# Tuning a nanobody against a DUF2147 protein

The target, a DUF2147 domain-containing protein from Sphingomonadaceae: MMRAIAFLAVTLATPGMAADQFDLVCVSKTQTVRYRVDLAKGEACSDSCDRVWKMGEATTGELRLIDKRPDYRGDLEERSVVSRQSGEWHYDMSMSGSSSSRDGKCDPAPFSGFPAAKF

The starting nanobody: QVQLVESGGGVVQAGGSLRLSCAASGSLSFFAIMAWYRQAPGNVRRLVAAILPSGTVLNYEDSVRGRFTISRDNAENTVSLQMNSLKPEDTAIYYCNVDELPPHRSGSIQSWGQGTQVTVSS

This is the structural model for those sequences.
Amino acid sequence: MMRAIAFLAVTLATPGMAADQFDLVCVSKTQTVRYRVDLAKGEACSDSCDRVWKMGEATTGELRLIDKRPDYRGDLEERSVVSRQSGEWHYDMSMSGSSSSRDGKCDPAPFSGFPAAKF
Amino acid sequence: QVQLVESGGGVVQAGGSLRLSCAASGSLSFFAIMAWYRQAPGNVRRLVAAILPSGTVLNYEDSVRGRFTISRDNAENTVSLQMNSLKPEDTAIYYCNVDELPPHRSGSIQSWGQGTQVTVSS
Repeated sequence: MMRAIAFLAVTLATPGMAADQFDLVCVSKTQTVRYRVDLAKGEACSDSCDRVWKMGEATTGELRLIDKRPDYRGDLEERSVVSRQSGEWHYDMSMSGSSSSRDGKCDPAPFSGFPAAKF
Repeated sequence: QVQLVESGGGVVQAGGSLRLSCAASGSLSFFAIMAWYRQAPGNVRRLVAAILPSGTVLNYEDSVRGRFTISRDNAENTVSLQMNSLKPEDTAIYYCNVDELPPHRSGSIQSWGQGTQVTVSS
């Protein structure tokens, strides 16, 4: 009778990985990109992580890494849509409404972390 | 960075035409914007036109719109500038530019040609 409570609490045994932080190693025919992702903050960066951006929300089925930034020639938008089940990756870079796309696959990896803030 | 080889410059009378060509050596690893810039004597280097990998043209400089046509050949990694109805004010050194944009970075990898002189006599 008394012991049931403790193990109710142990439904705390979180089955599987509910990782809020991870890297994605994404490979296409022409490029490899390593993303660092924090789902809880909605933040990401790539490769050397010289810039952390706000990526928006993910769904159960898709991770959407959407990075929009200004460029003196027009706004630059990069979209990586990754299936969270299969790892299928669609990458798209667009400027002024015109785009170029590539397909590939991402695999998860341990989170590399974001650089420490200097201020 | 890639090496850029320009050709097609020279001296031409007003109203004439020239075609500039620029080939990139080596492979372009990232999304690359190809462009022509020009620098008239005593002025800063200014964008003439730029072209995306899709073939979509970014803005033409107002003074060349309708007279100049930028194009690219992705199989040859070549960008060209067809210049028609040339005017004395088009006299400048013309520079080929390739700007490679690594995914999700604020920086880029720029390559420049040595420049080719275009002189339009009246």

Numbering runs sequentially along each chain, not by an antibody scheme. The site is a stretch of target strands bearing Y91, M93, M95 and S98, flanked by loops carrying D47, Y72 and R73. All structures and effects on binding here are computed, not measured. Each design makes replacements in the binder and is compared with the template, the best design so far.

## 1. L58F

Binder L58, in CDR2, rests against target R73 and M95. The L58F variant is predicted to bind better and becomes the template. The ring lies against target Y72 and R73, while binder F31 gains target M95 and S98. An aromatic face plausibly suits the flat tyrosine and guanidinium groups.

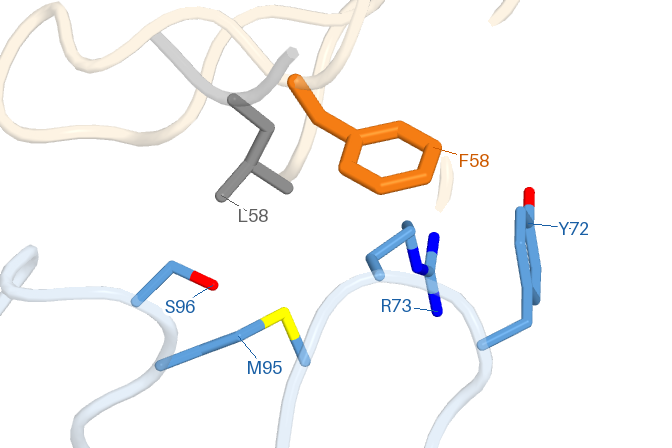
L58F beside target Y72, R73 and M95, with the old side chain gray, the new one orange and the target's residues blue. Only one of the repeated predictions is pictured each time, with dashes for its possible hydrogen bonds; the description keeps to bonds found in a majority of the models.

## 2. F30T and P103F

Binder F30, in CDR1, grazes target Q31 and R102; P103, in CDR3, sits against target V33 and Y91. The predicted effect of the pair is strongly unfavorable. No reliable pose emerges. Phenylalanine may crowd the proline's niche, but either replacement could be responsible.

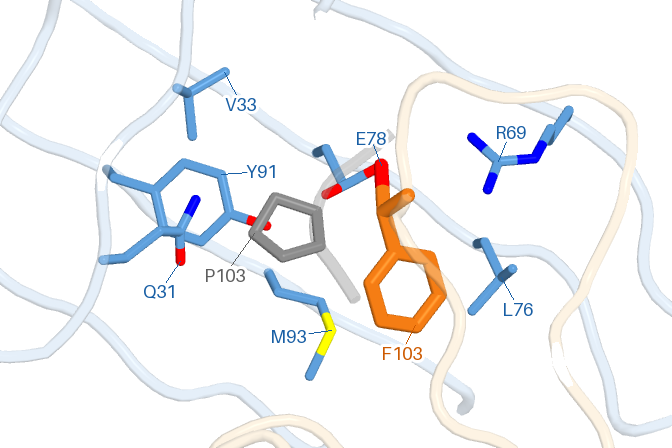
P103F among target V33, E78, Y91 and M93.

## 3. P53N and S106Y

Binder P53, in CDR2, brushes target S98, and S106, in CDR3, hydrogen-bonds to target D50. Predicted binding deteriorates sharply. The model cannot place this binder with confidence; a loosened CDR2 or the tyrosine's bulk might be the cause.

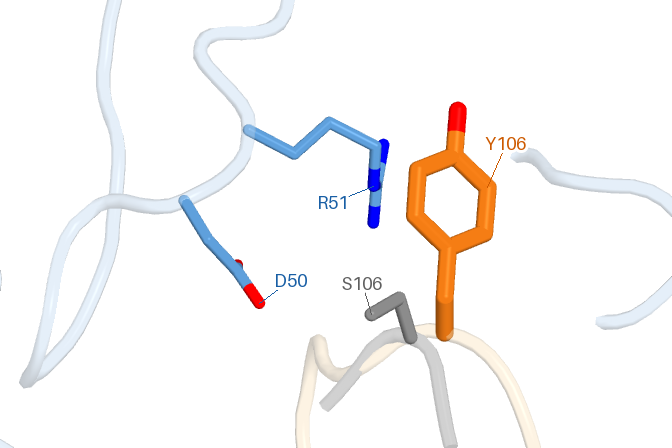
S106Y near target D50 and R51.

## 4. L52I and S106R

Binder L52, in CDR2, lies against target M95 and S98, while S106 bonds to target D50. Together the replacements produce much looser predicted binding, with no dependable pose. Arginine near an aspartate looks attractive and isoleucine looks conservative, but both change shape, and their effects cannot be separated.

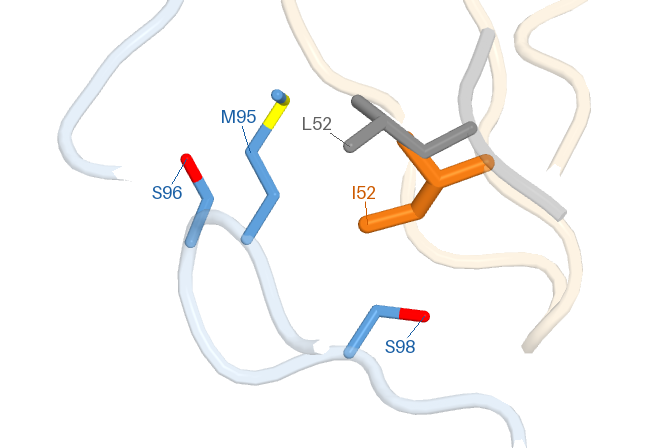
L52I beside target M95, S96 and S98.

## 5. F30Y and I33F

In CDR1, binder F30 skims target Q31 and R102, and I33 nestles against target R73 and M95. This variant is expected to bind far worse. Y30 only grazes target Q31. F33 keeps the isoleucine's partners, but binder F31 loses target M95, suggesting that the larger ring may disturb neighboring packing.

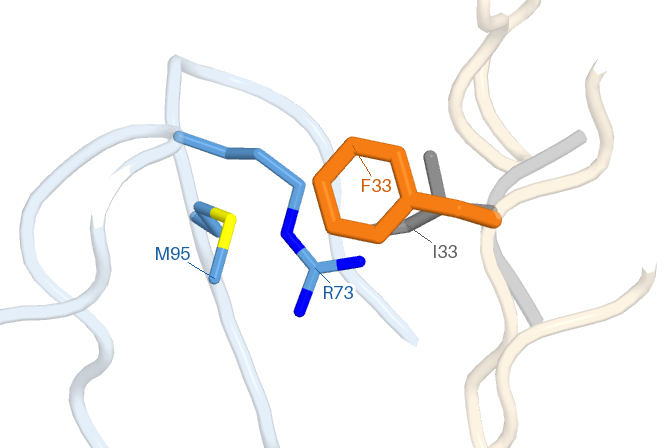
I33F against target R73 and M95.

## 6. L52F and H104G

Binder L52 contacts target M95 and S98. H104, in CDR3, hydrogen-bonds to target Y35 and D67, also presses on target S46, W53 and E78, and bonds to that glutamate through its backbone. The computed verdict is favorable, and both replacements enter the template.

F52 adds target R73 and S96 to the leucine's partners. G104 gives up the histidine's side-chain contacts, but its backbone now bonds to both target S46 and E78. Binder P103 shifts from target V33 to Q31. Broader CDR2 packing, a better-seated CDR3, or both could explain the gain.

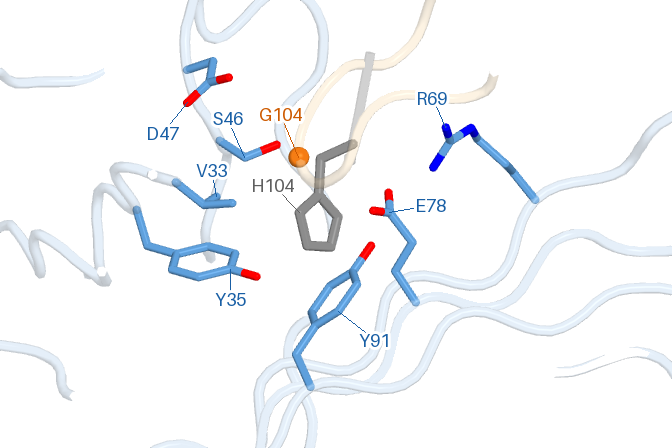
H104G amid target Y35, S46 and E78.

## 7. P102T and G107D

In CDR3, binder P102 lightly touches target E78 and M93, and G107 has no steady partner. Predicted binding improves, so both replacements are carried forward. T102 makes the same faint contacts and D107 finds no lasting ones, leaving the gain unexplained.

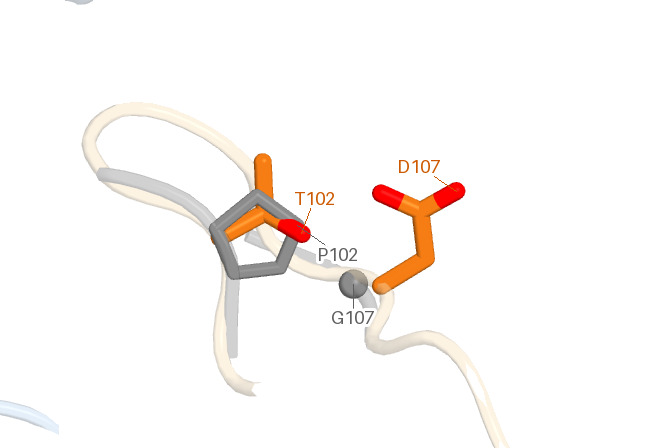
P102T and G107D, with no target residue close enough to be drawn.

## 8. P53T

Binder P53 only brushes target S98 and S100. Compared with the template, P53T produces looser predicted binding. T53 has no steady contact, binder S54 loses its backbone bond and packing with target S98, and binder F58 loses target Y72. Proline's restricted backbone probably holds CDR2 in a shape that positions these neighbors.

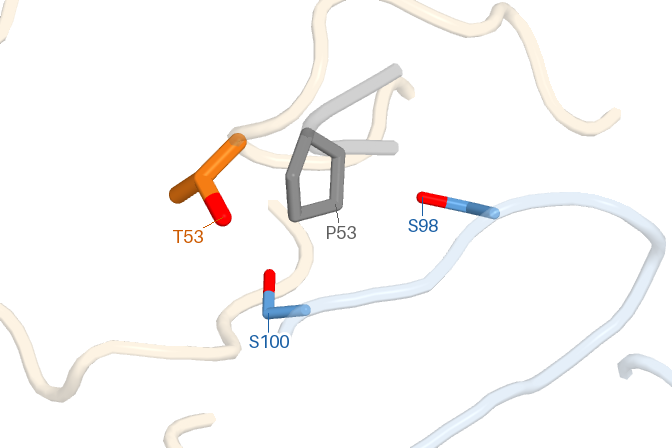
P53T near target S98 and S100.

## 9. F31R and G104R

Binder F31 covers target M93, M95, S98 and S99, and the G104 backbone bonds to target S46 and E78. The variant is predicted to bind far worse, and no trustworthy pose is found. Charge is likely unwelcome on the methionines, though R104 could also disrupt the backbone bonds.

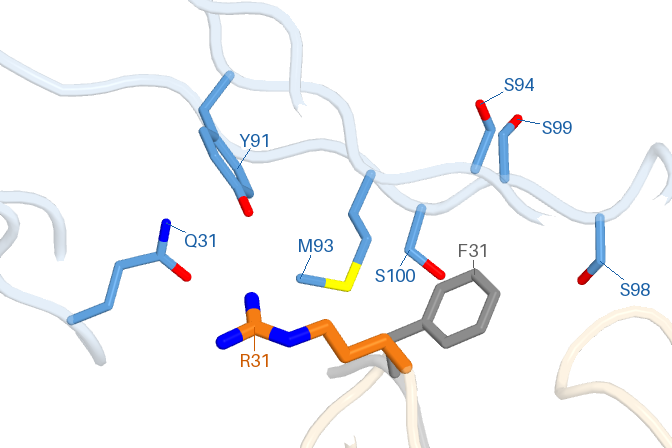
F31R, laid onto the earlier design's pose, near target Y91, M93, S98 and S99.

## 10. F58V and G104D

Binder F58 leans on target Y72 and R73, while G104 makes its backbone bonds to target S46 and E78. The prediction for this pair is heavily unfavorable, and the pose is unresolved. Valine may be too short to reach the ring's partners, and D104 may be repelled by target D47 and E78.

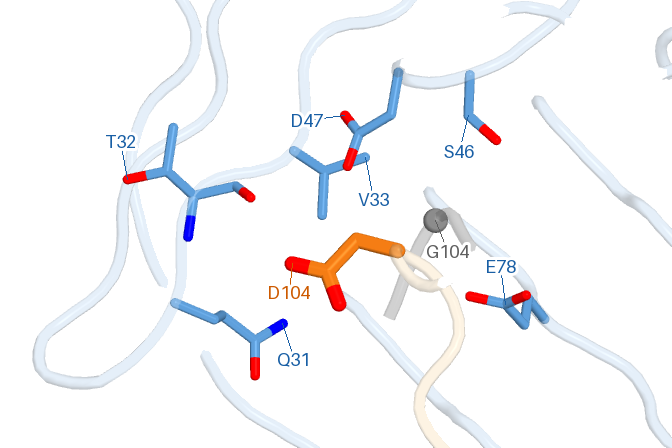
G104D, laid onto the earlier design's pose, near target S46, D47 and E78.

## 11. F31Q and P53G

Binder F31 spans target M93, M95, S98 and S99; P53 skims target S98 and S100. Modelled binding deteriorates greatly, with no confident placement. Glutamine offers the methionines less nonpolar surface, and glycine may slacken CDR2, consistent with design 8. Either could suffice.

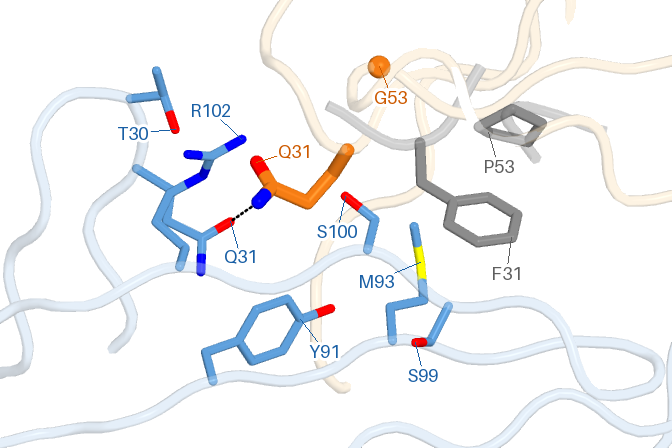
F31Q and P53G with target Y91, M93, S99 and S100.

## 12. S106A

In the current template, binder S106 makes only glancing contact with target D50 and R69. S106A produces about equivalent predicted binding, and the template keeps serine. Alanine still grazes target R69, so the hydroxyl seems to contribute little here.

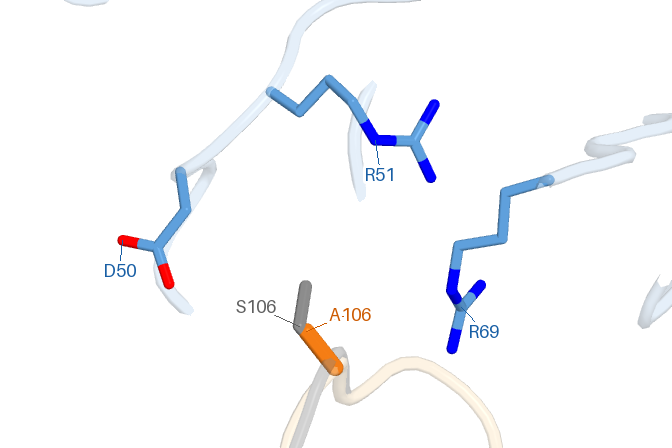
S106A near target D50, R51 and R69.

## 13. P103S and R105P

Binder P103 fits against target Q31, Y91 and M93. R105 rests on target D47 and bonds to target R69 through its backbone. This variant is expected to bind much worse and yields no reliable pose. Serine offers less packing surface and proline constrains the backbone, so either might unseat CDR3.

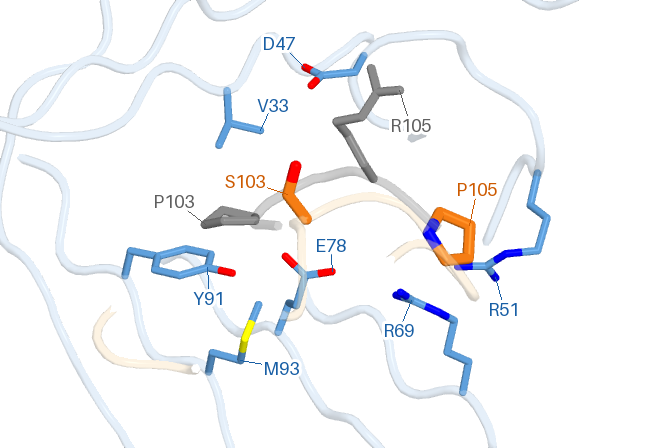
P103S and R105P, laid onto the earlier design's pose, near target D47, R69, Y91 and M93.

## 14. I33Y

Binder I33 contacts target R73 and M95. The computed effect of I33Y is strongly unfavorable. Tyrosine retains target R73 but loses M95. This single replacement, read alongside design 5, suggests that an aromatic ring fits here less well than a compact aliphatic side chain.

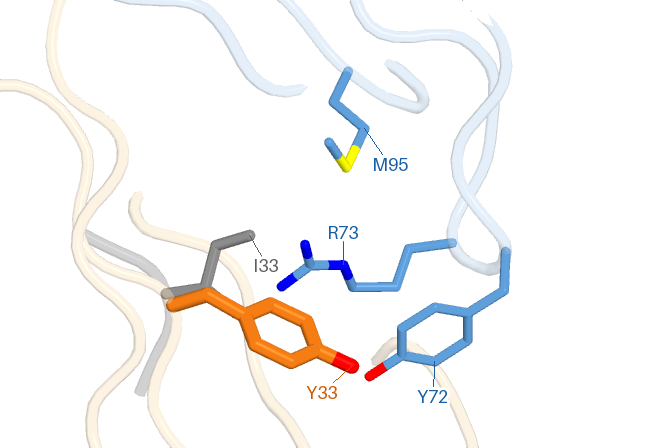
I33Y beside target Y72, R73 and M95.

## 15. P103H and S106D

Binder P103 sits against target Q31, Y91 and M93, and S106 brushes target D50 and R69. Predicted binding falls steeply. H103 trades the proline's partners for target V33 and hydrogen bonds to target S46, D47 and E78, while binder G104 loses its bond to target S46. D106 merely grazes target R69. The new bonds may not repay the lost packing, although the added charge could also hurt.

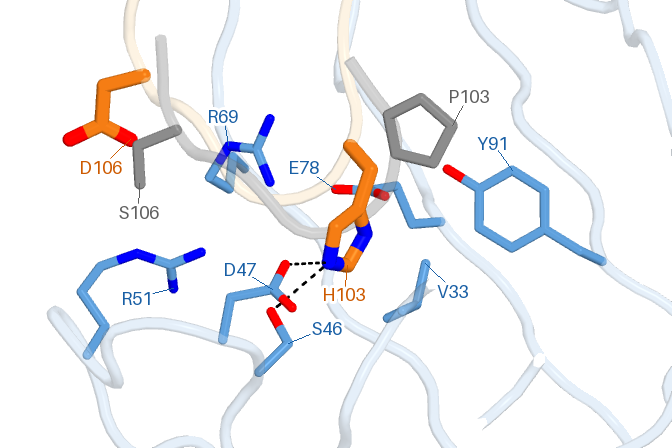
P103H and S106D with target V33, S46, D47, R69 and E78.

## 16. F52N and R105M

Binder F52 lies across target M95, S96 and S98, and R105 engages target D47 and R69. The pair produces far looser predicted binding. The binder adopts a different pose, in which N52 hydrogen-bonds to target E78 and M105 has no steady partner. Losing the ring, the arginine or both may undermine the original arrangement.

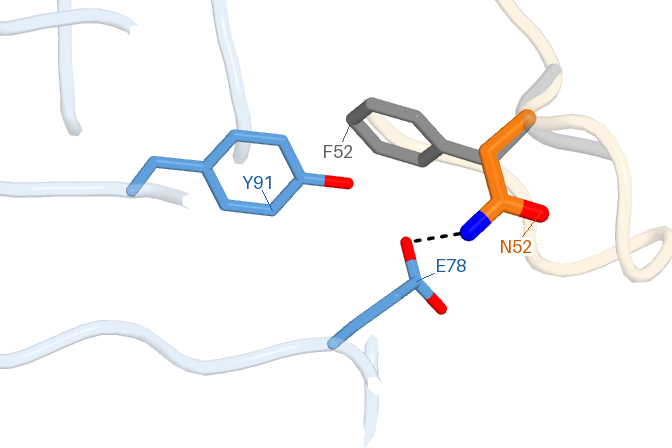
F52N near target E78 and Y91, with the old binder laid onto the new pose.

## What this target wants

The best overall is design 7, carrying L52F, L58F, P102T, H104G and G107D: QVQLVESGGGVVQAGGSLRLSCAASGSLSFFAIMAWYRQAPGNVRRLVAAIFPSGTVFNYEDSVRGRFTISRDNAENTVSLQMNSLKPEDTAIYYCNVDELTPGRSDSIQSWGQGTQVTVSS

It is predicted to bind far better than the start, with a confidently modelled interface.

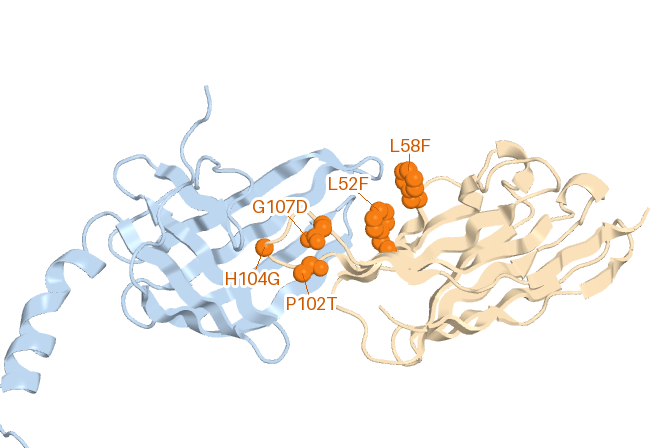
The final complex, with the target pale blue, the binder pale orange and side chains that differ from the start as orange spheres.

The predictions favor nonpolar cover for target M93 and M95, supplied by binder F31, I33, F52 and L101. Binder F30, once marginal, also spreads across target Q31, Y91, M93 and S100 to R102 in the final model. Binder position 58 prefers an aromatic ring against target Y72 and R73, whereas position 33 prefers a compact aliphatic group. Polar anchors complete the fit: binder D99 forms a salt bridge with target R73, and binder S54 hydrogen-bonds to target S98.

Loop shape appears to matter too. The predictions favor keeping binder P53 and P103, with G104 and R105 offering backbone bonds to target S46, E78 and R69. Binder position 106 tolerates serine or alanine. Tyrosine at binder position 33 and threonine at 53 are the clearest things to avoid. Polar replacements at binder 31 or 52, charge at 104, and bulk or charge at 106 also look risky, though that evidence comes only from paired replacements.